# Shaping a nanobody against an Alistipes bactofilin

A lone arginine stands among the acidic, polar and hydrophobic side chains of a site on the target, a bactofilin family protein from Alistipes. All structures and binding outcomes described here are computed rather than measured.

Target sequence: MKLFSKEESYISAKMRLYGDVETDADISIDGYIRGNVRSKKNVMLGASAHFEGNIESDTAMICGYFKGSITTKRIIEVRTPAVVIGDLISDSVRVESGVAIQGKIQAKTIQKDSSAEVRMVAEEELASAALAEAYAAEE

Starting nanobody: QVQLVESGGGLVRTGGSLRLSCAASGSISRLSTFKWYRQAPGLQREWIATIYPDGTANYASSVEGRFTGSRENEETVYLYLNNLEPEDTAVYYCEVFILSQFRAYWGQGTQVTVSS

Here is the predicted structure of the unmutated complex.
Amino acid sequence: MKLFSKEESYISAKMRLYGDVETDADISIDGYIRGNVRSKKNVMLGASAHFEGNIESDTAMICGYFKGSITTKRIIEVRTPAVVIGDLISDSVRVESGVAIQGKIQAKTIQKDSSAEVRMVAEEELASAALAEAYAAEE
Amino acid sequence: QVQLVESGGGLVRTGGSLRLSCAASGSISRLSTFKWYRQAPGLQREWIATIYPDGTANYASSVEGRFTGSRENEETVYLYLNNLEPEDTAVYYCEVFILSQFRAYWGQGTQVTVSS
Repeated sequence: MKLFSKEESYISAKMRLYGDVETDADISIDGYIRGNVRSKKNVMLGASAHFEGNIESDTAMICGYFKGSITTKRIIEVRTPAVVIGDLISDSVRVESGVAIQGKIQAKTIQKDSSAEVRMVAEEELASAALAEAYAAEE
Repeated sequence: QVQLVESGGGLVRTGGSLRLSCAASGSISRLSTFKWYRQAPGLQREWIATIYPDGTANYASSVEGRFTGSRENEETVYLYLNNLEPEDTAVYYCEVFILSQFRAYWGQGTQVTVSS
């Protein structure tokens, strides 16, 4: 039995949380959150998760529905079947092929798979996001 | 360190079925995400399925409806291959992503061969 000795928090798919969470540990989220999550370590938003609000952490892996702003110190990775509406702010952002992102990516390094799709679109907003992604990937 | 072992591959006829398994050992969380890939001779490695900690799965369009992923427990996932066709012939690989390390690990693969 090692369950209680792990430094890891979990919000299950059956949970709905309205409010803020602060933790010194990794946190994995499969449920519904409307509010803010702040972690000193790593955050994972699972494929079944629905998050509205802000995430602050060292790193983040996003696989589910996210609306709001994510700020990390090191990296944000976005993987299928994620849908992201809002802003991604980090030193590095990595985007897997097939994800949908509508919003601003602000990073020193942006890496994408060759077929990653960035958005659904009002033309001007998409053109800005697509151009930022394309130019950052050249760096 | 984490080690992955795929198994369950073999030779089957067109229309046949196989169950692949991927067993992880070492320091692994119940919150880990597993992926299945395959690589046919001379082709690029192809993603085919992702199995999340909550047991849900996503599939590539090439296999959706025929392949089903499931999670038995924290360390073991399955991939059920149904209605197999010769183009499904490949080495099938498992990958696990460990959140606390922000790192992925790979298995050595298991061969699936579908004959006419």

Numbering runs sequentially along each chain, without an antibody scheme. Each step mutates the working design, meaning the best so far, and only predicted improvements are carried forward.

## The binder's CDR2 and CDR3 loops

The first step mutates L to W at position 99, in CDR3. The starting design has no reliably modelled pose, so the leucine's partners are unknown. With tryptophan in place, the binder is predicted to hold the target more loosely. No dependable contacts explain why, and leucine stays.

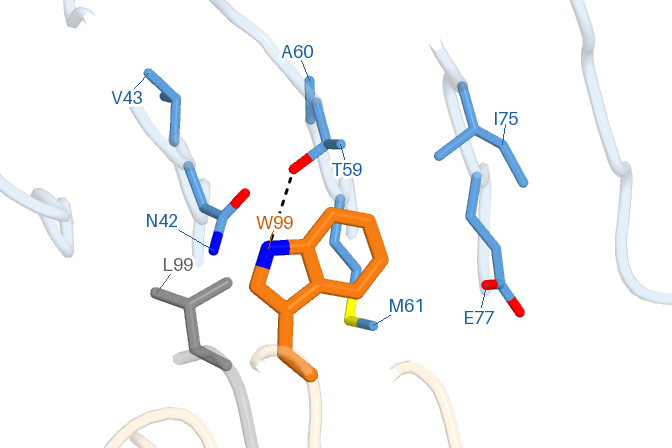
L to W at position 99, with the old side chain gray, the new one orange, and target residues including N42, M61 and I75 blue. These views use one predicted model apiece and draw its polar contacts as dashes; the discussion ignores those that don't recur across predictions.

Next come T to I at position 56, in CDR2, and F to L at position 102, in CDR3, neither with known partners. Relative to the working design, the pair is predicted to disfavor complex formation. The pose stays uncertain, and losing a hydroxyl cannot be separated from losing a ring.

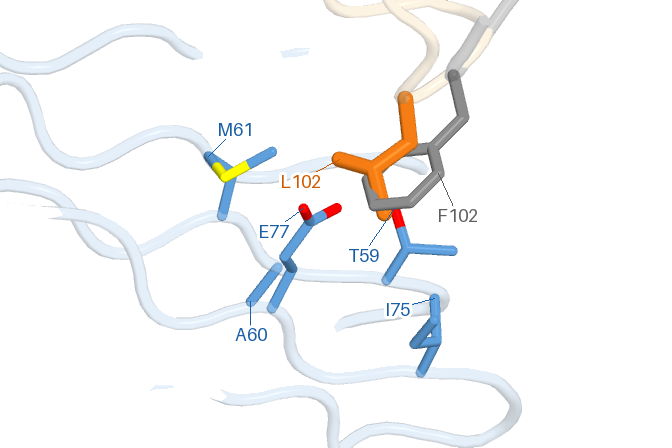
F to L at position 102, with target T59, M61 and I75.

The binder is then changed by N to K at position 58, in CDR2, and F to W at position 97, in CDR3, again without known contacts. What follows is a predicted impairment. With the complex unresolved, neither the added charge nor the added bulk can be singled out.

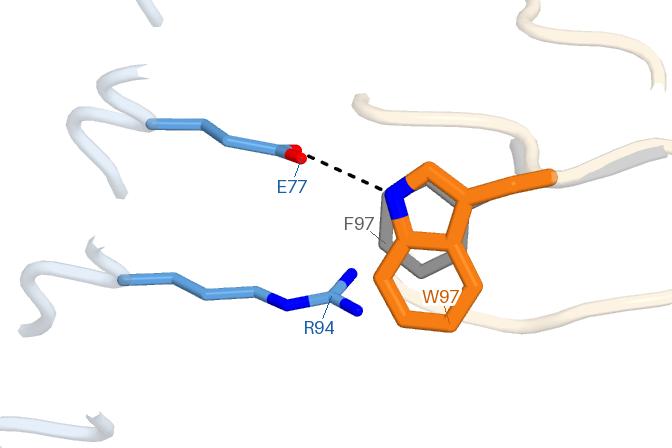
F to W at position 97, with target E77 and R94 and the old binder overlaid on the new pose.

S to G at position 100 removes a CDR3 side chain whose surroundings are unknown: a worse binder, by prediction. Glycine may make the loop too flexible, but there is no trustworthy pose to support that reading.

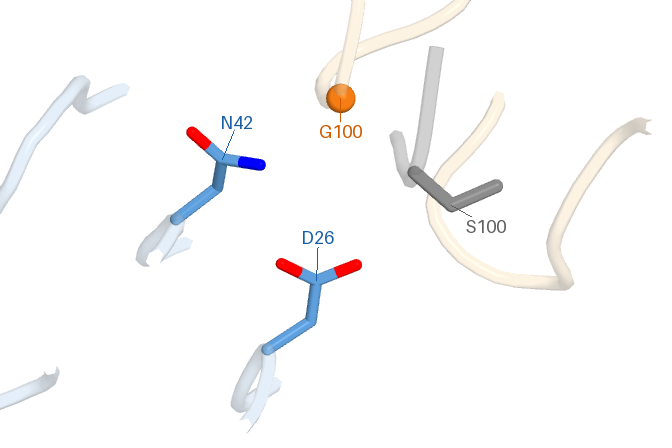
S to G at position 100, with target D26 and N42.

L to D at position 99 replaces the still unplaced leucine with an acid. Computationally, this variant binds less favorably than the working design. Its placement remains unclear, though the losses with both tryptophan and aspartate suggest a preference for a medium-sized hydrophobic residue.

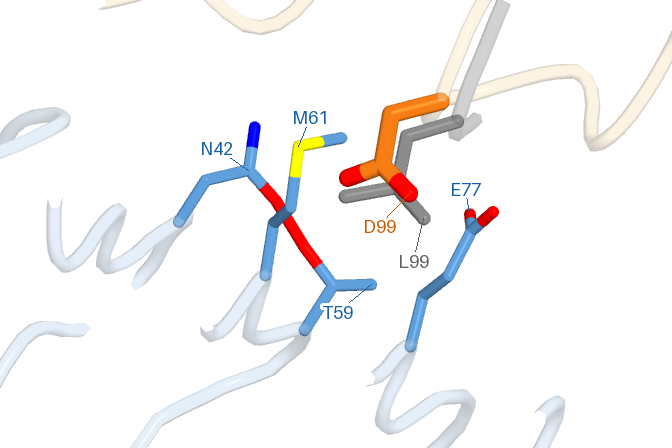
L to D at position 99, with target N42, M61 and E77 and the old binder overlaid on the new pose.

Y to F at position 52, in CDR2, accompanies I to T at position 98, in CDR3, both without established partners. Once they are introduced, predicted binding loosens. No settled pose offers a reason, and the starting sequence remains the working design.

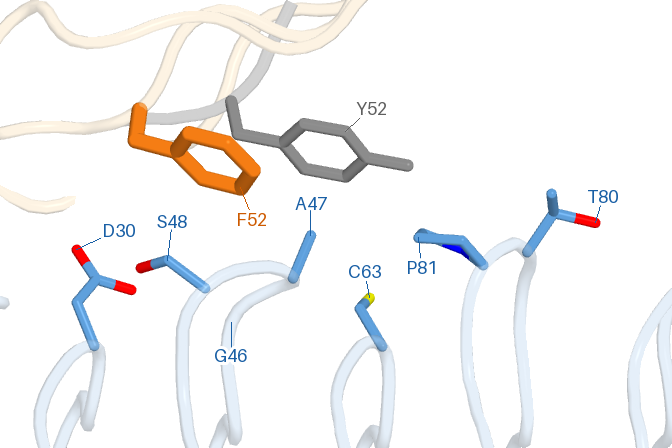
Y to F at position 52, with target D30, A47 and S48.

T to W at position 50 enlarges a CDR2 residue whose contacts are likewise undefined. Relative to the working design, it is predicted to favor complex formation, and it is kept. A credible pose now appears, with W50 against target M44, A47 and C63. The broad ring probably anchors the binder by covering a nonpolar patch that threonine is too small to span.

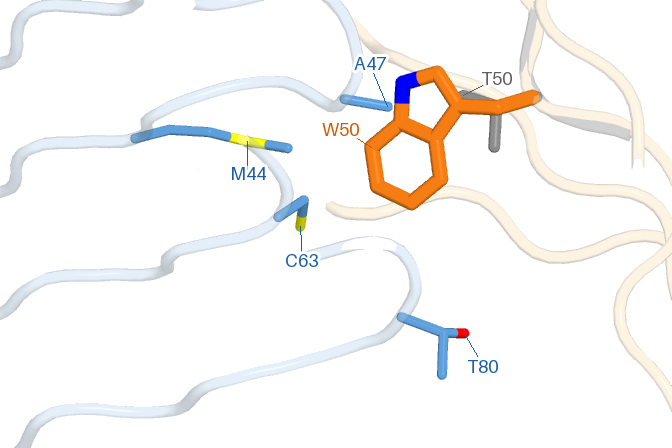
T to W at position 50, with target M44, A47 and C63 and the old binder overlaid on the new pose.

## CDR2 and the surface around target A47

The ring lying on target M44, A47 and C63 is next changed by W to F at position 50. Essentially no net effect on predicted binding follows, so W50 stays. Phenylalanine keeps M44 and A47 and trades C63 for G46, suggesting that either aromatic ring can cover this patch.

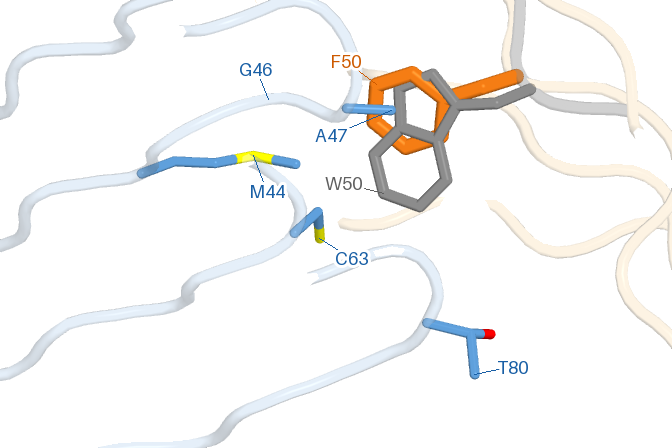
W to F at position 50, with target M44, G46, A47 and C63.

N to K at position 58, now alone, replaces an asparagine that only grazes target A47 and P81: a better binder, by prediction, and the new working design. Lysine rests on A47 and hydrogen-bonds to its backbone, probably thanks to its longer reach. Nearby, binder W50 gains target G46, while binder Y52 leaves A47 and gains a hydrogen bond to target S48. The earlier loss involving this lysine may reflect its companion mutation or the absence of W50.

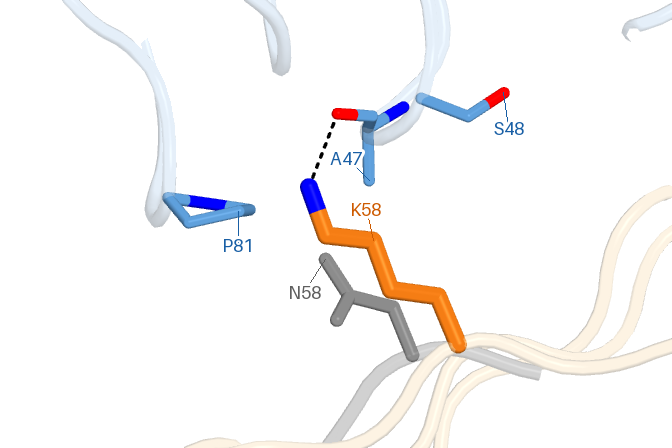
N to K at position 58, with target A47, S48 and P81.

Y to N at position 52 shortens a residue that lies against target D30 and S48 and hydrogen-bonds to the serine's side chain and backbone. Computationally, the variant binds far more favorably, and it is carried forward. N52 keeps the D30 contact and the bond to the S48 side chain, while binder Y37 loses a hydrogen bond to target R79. A compact amide may fit this polar spot more easily, but the contacts do not explain so large a gain.

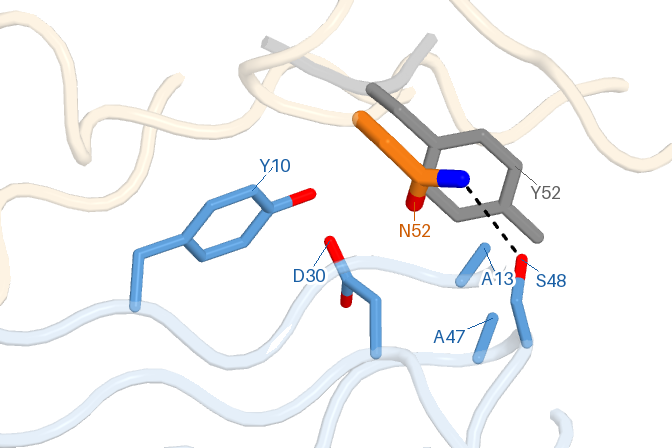
Y to N at position 52, with target Y10, D30 and S48.

## CDR3 and the target's strands

E to Y at position 95 replaces a glutamate that forms a salt bridge with target R79. With tyrosine installed, the binder is expected to bind far more loosely, so E95 stays. Tyrosine leans on R79 and hydrogen-bonds to it, but a neutral ring apparently cannot replace the opposite charge.

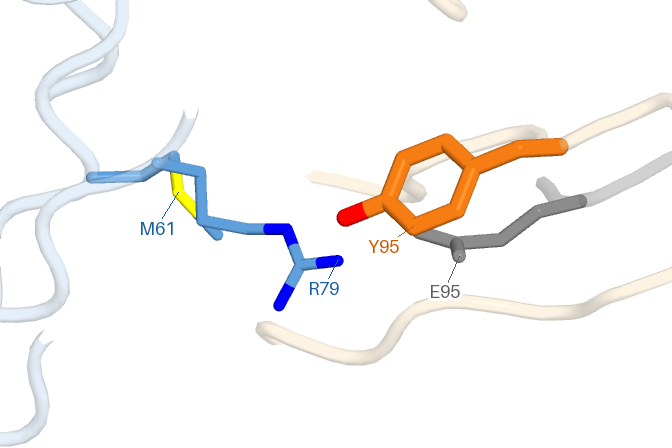
E to Y at position 95, with target M61 and R79.

F to L at position 102, this time alone, alters a residue nestled among target N42, T59, A60, M61, I75 and E77. Relative to the working design, it is predicted to strongly disfavor complex formation and is dropped. Leucine reaches only N42, suggesting that it takes a broad, flat side chain to span these strands.

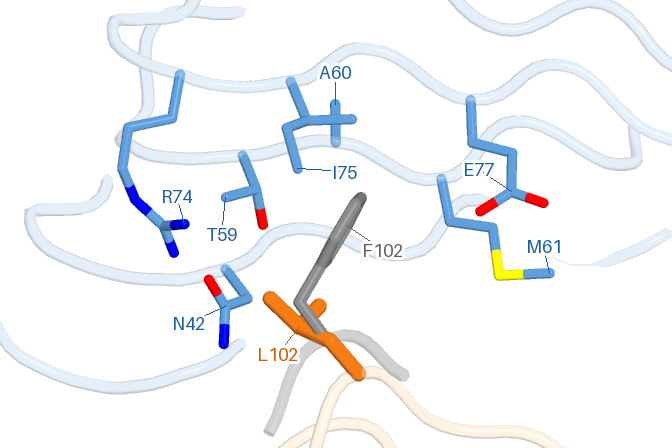
F to L at position 102, with target N42, T59, M61 and I75.

The binder is then changed by L to M at position 99 and F to Y at position 102. F102 occupies the patch just described, while L99 touches target D26, S28, N42 and M44 and makes a backbone hydrogen bond to N42. A large predicted impairment follows, and neither mutation is kept. Methionine adds target I27 but loses that bond, and tyrosine retains only T59, M61 and I75. Binder Y37 regains its bond to target R79, yet either loss could outweigh this.

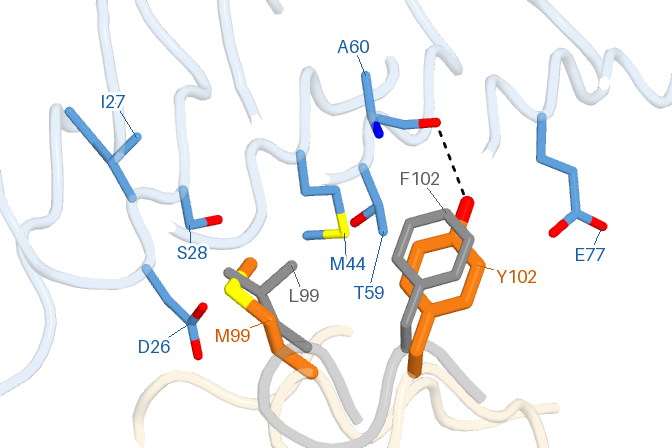
L to M at position 99 and F to Y at position 102, with target D26, I27, M44 and T59.

K to W at position 35, in CDR1, is paired with F to L at position 102, on the same patch as before. K35 hydrogen-bonds to the backbone of target T80 but sits near the like-charged R79. The prediction: a far worse binder, which is set aside. W35 meets R79 but gives up the T80 bond, and L102 touches only target N42 and T59. The leucine alone is already costly, so the tryptophan's effect remains unclear.

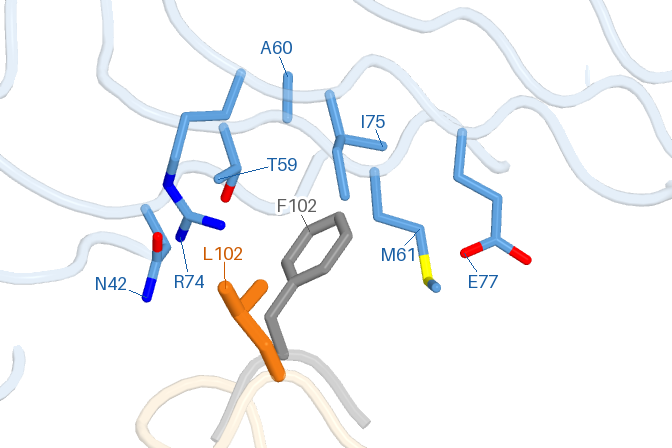
F to L at position 102, with target N42, T59, I75 and E77.

## CDR2 beside target Y10

P to H at position 53 comes with D to W at position 54. The proline rests on target Y10, while the aspartate merely brushes Y10, S12 and A13. Computationally, this variant binds more favorably than the working design, and both mutations are kept. Both new rings lie against Y10, and binder Y37 gains hydrogen bonds to target R79 and E96. Meanwhile, binder W50 leaves M44 and C63, and N52 loses its packing against D30. Aromatic contact with Y10 plausibly helps, though neither mutation can be credited alone.

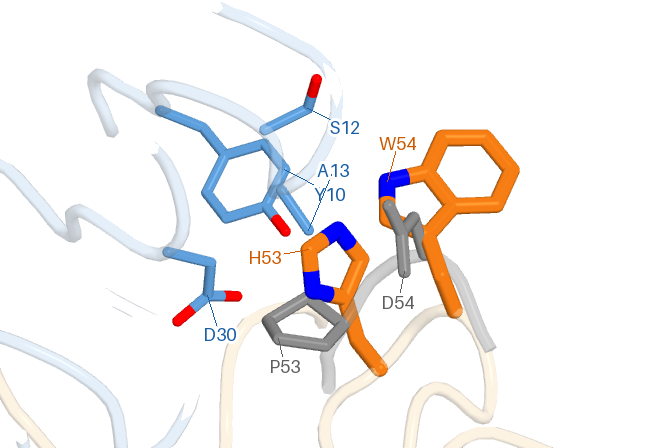
P to H at position 53 and D to W at position 54, with target Y10, S12 and A13.

## The assembled interface

The best design overall carries W50, N52, H53, W54 and K58, all in CDR2. It is predicted to bind far better than the start, with a confidently modelled interface.

Final sequence: QVQLVESGGGLVRTGGSLRLSCAASGSISRLSTFKWYRQAPGLQREWIAWINHWGTAKYASSVEGRFTGSRENEETVYLYLNNLEPEDTAVYYCEVFILSQFRAYWGQGTQVTVSS

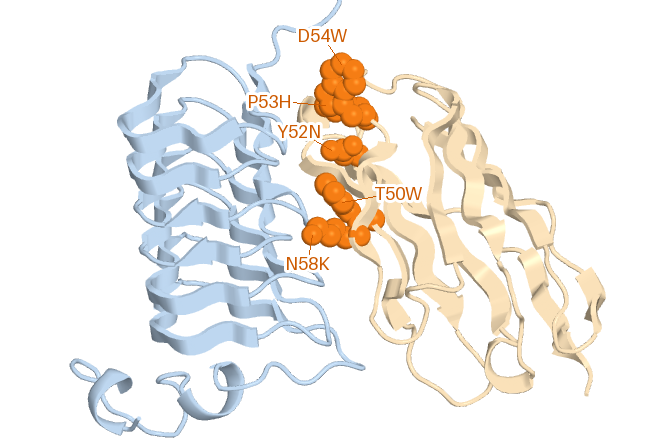
The final complex, with the target pale blue, the binder pale orange and side chains that differ from the start as orange spheres.

In CDR2, the predictions favor an aromatic residue at position 50 over target A47, with lysine at 58 reaching the same loop. They prefer compact asparagine to tyrosine at 52, where it finally hydrogen-bonds to target Y10 and D30, and they favor the H53 and W54 pair against Y10.

In CDR3, they favor the original residues: an acid at 95 facing target R79, leucine at 99 beside target N42 and M44, and phenylalanine at 102 across target M61 and I75. They argue most clearly against tyrosine at 95 and leucine at 102, and also against combining methionine at 99 with tyrosine at 102. Tryptophan or aspartate at 99 and glycine at 100 are disfavored too, though without a structural explanation.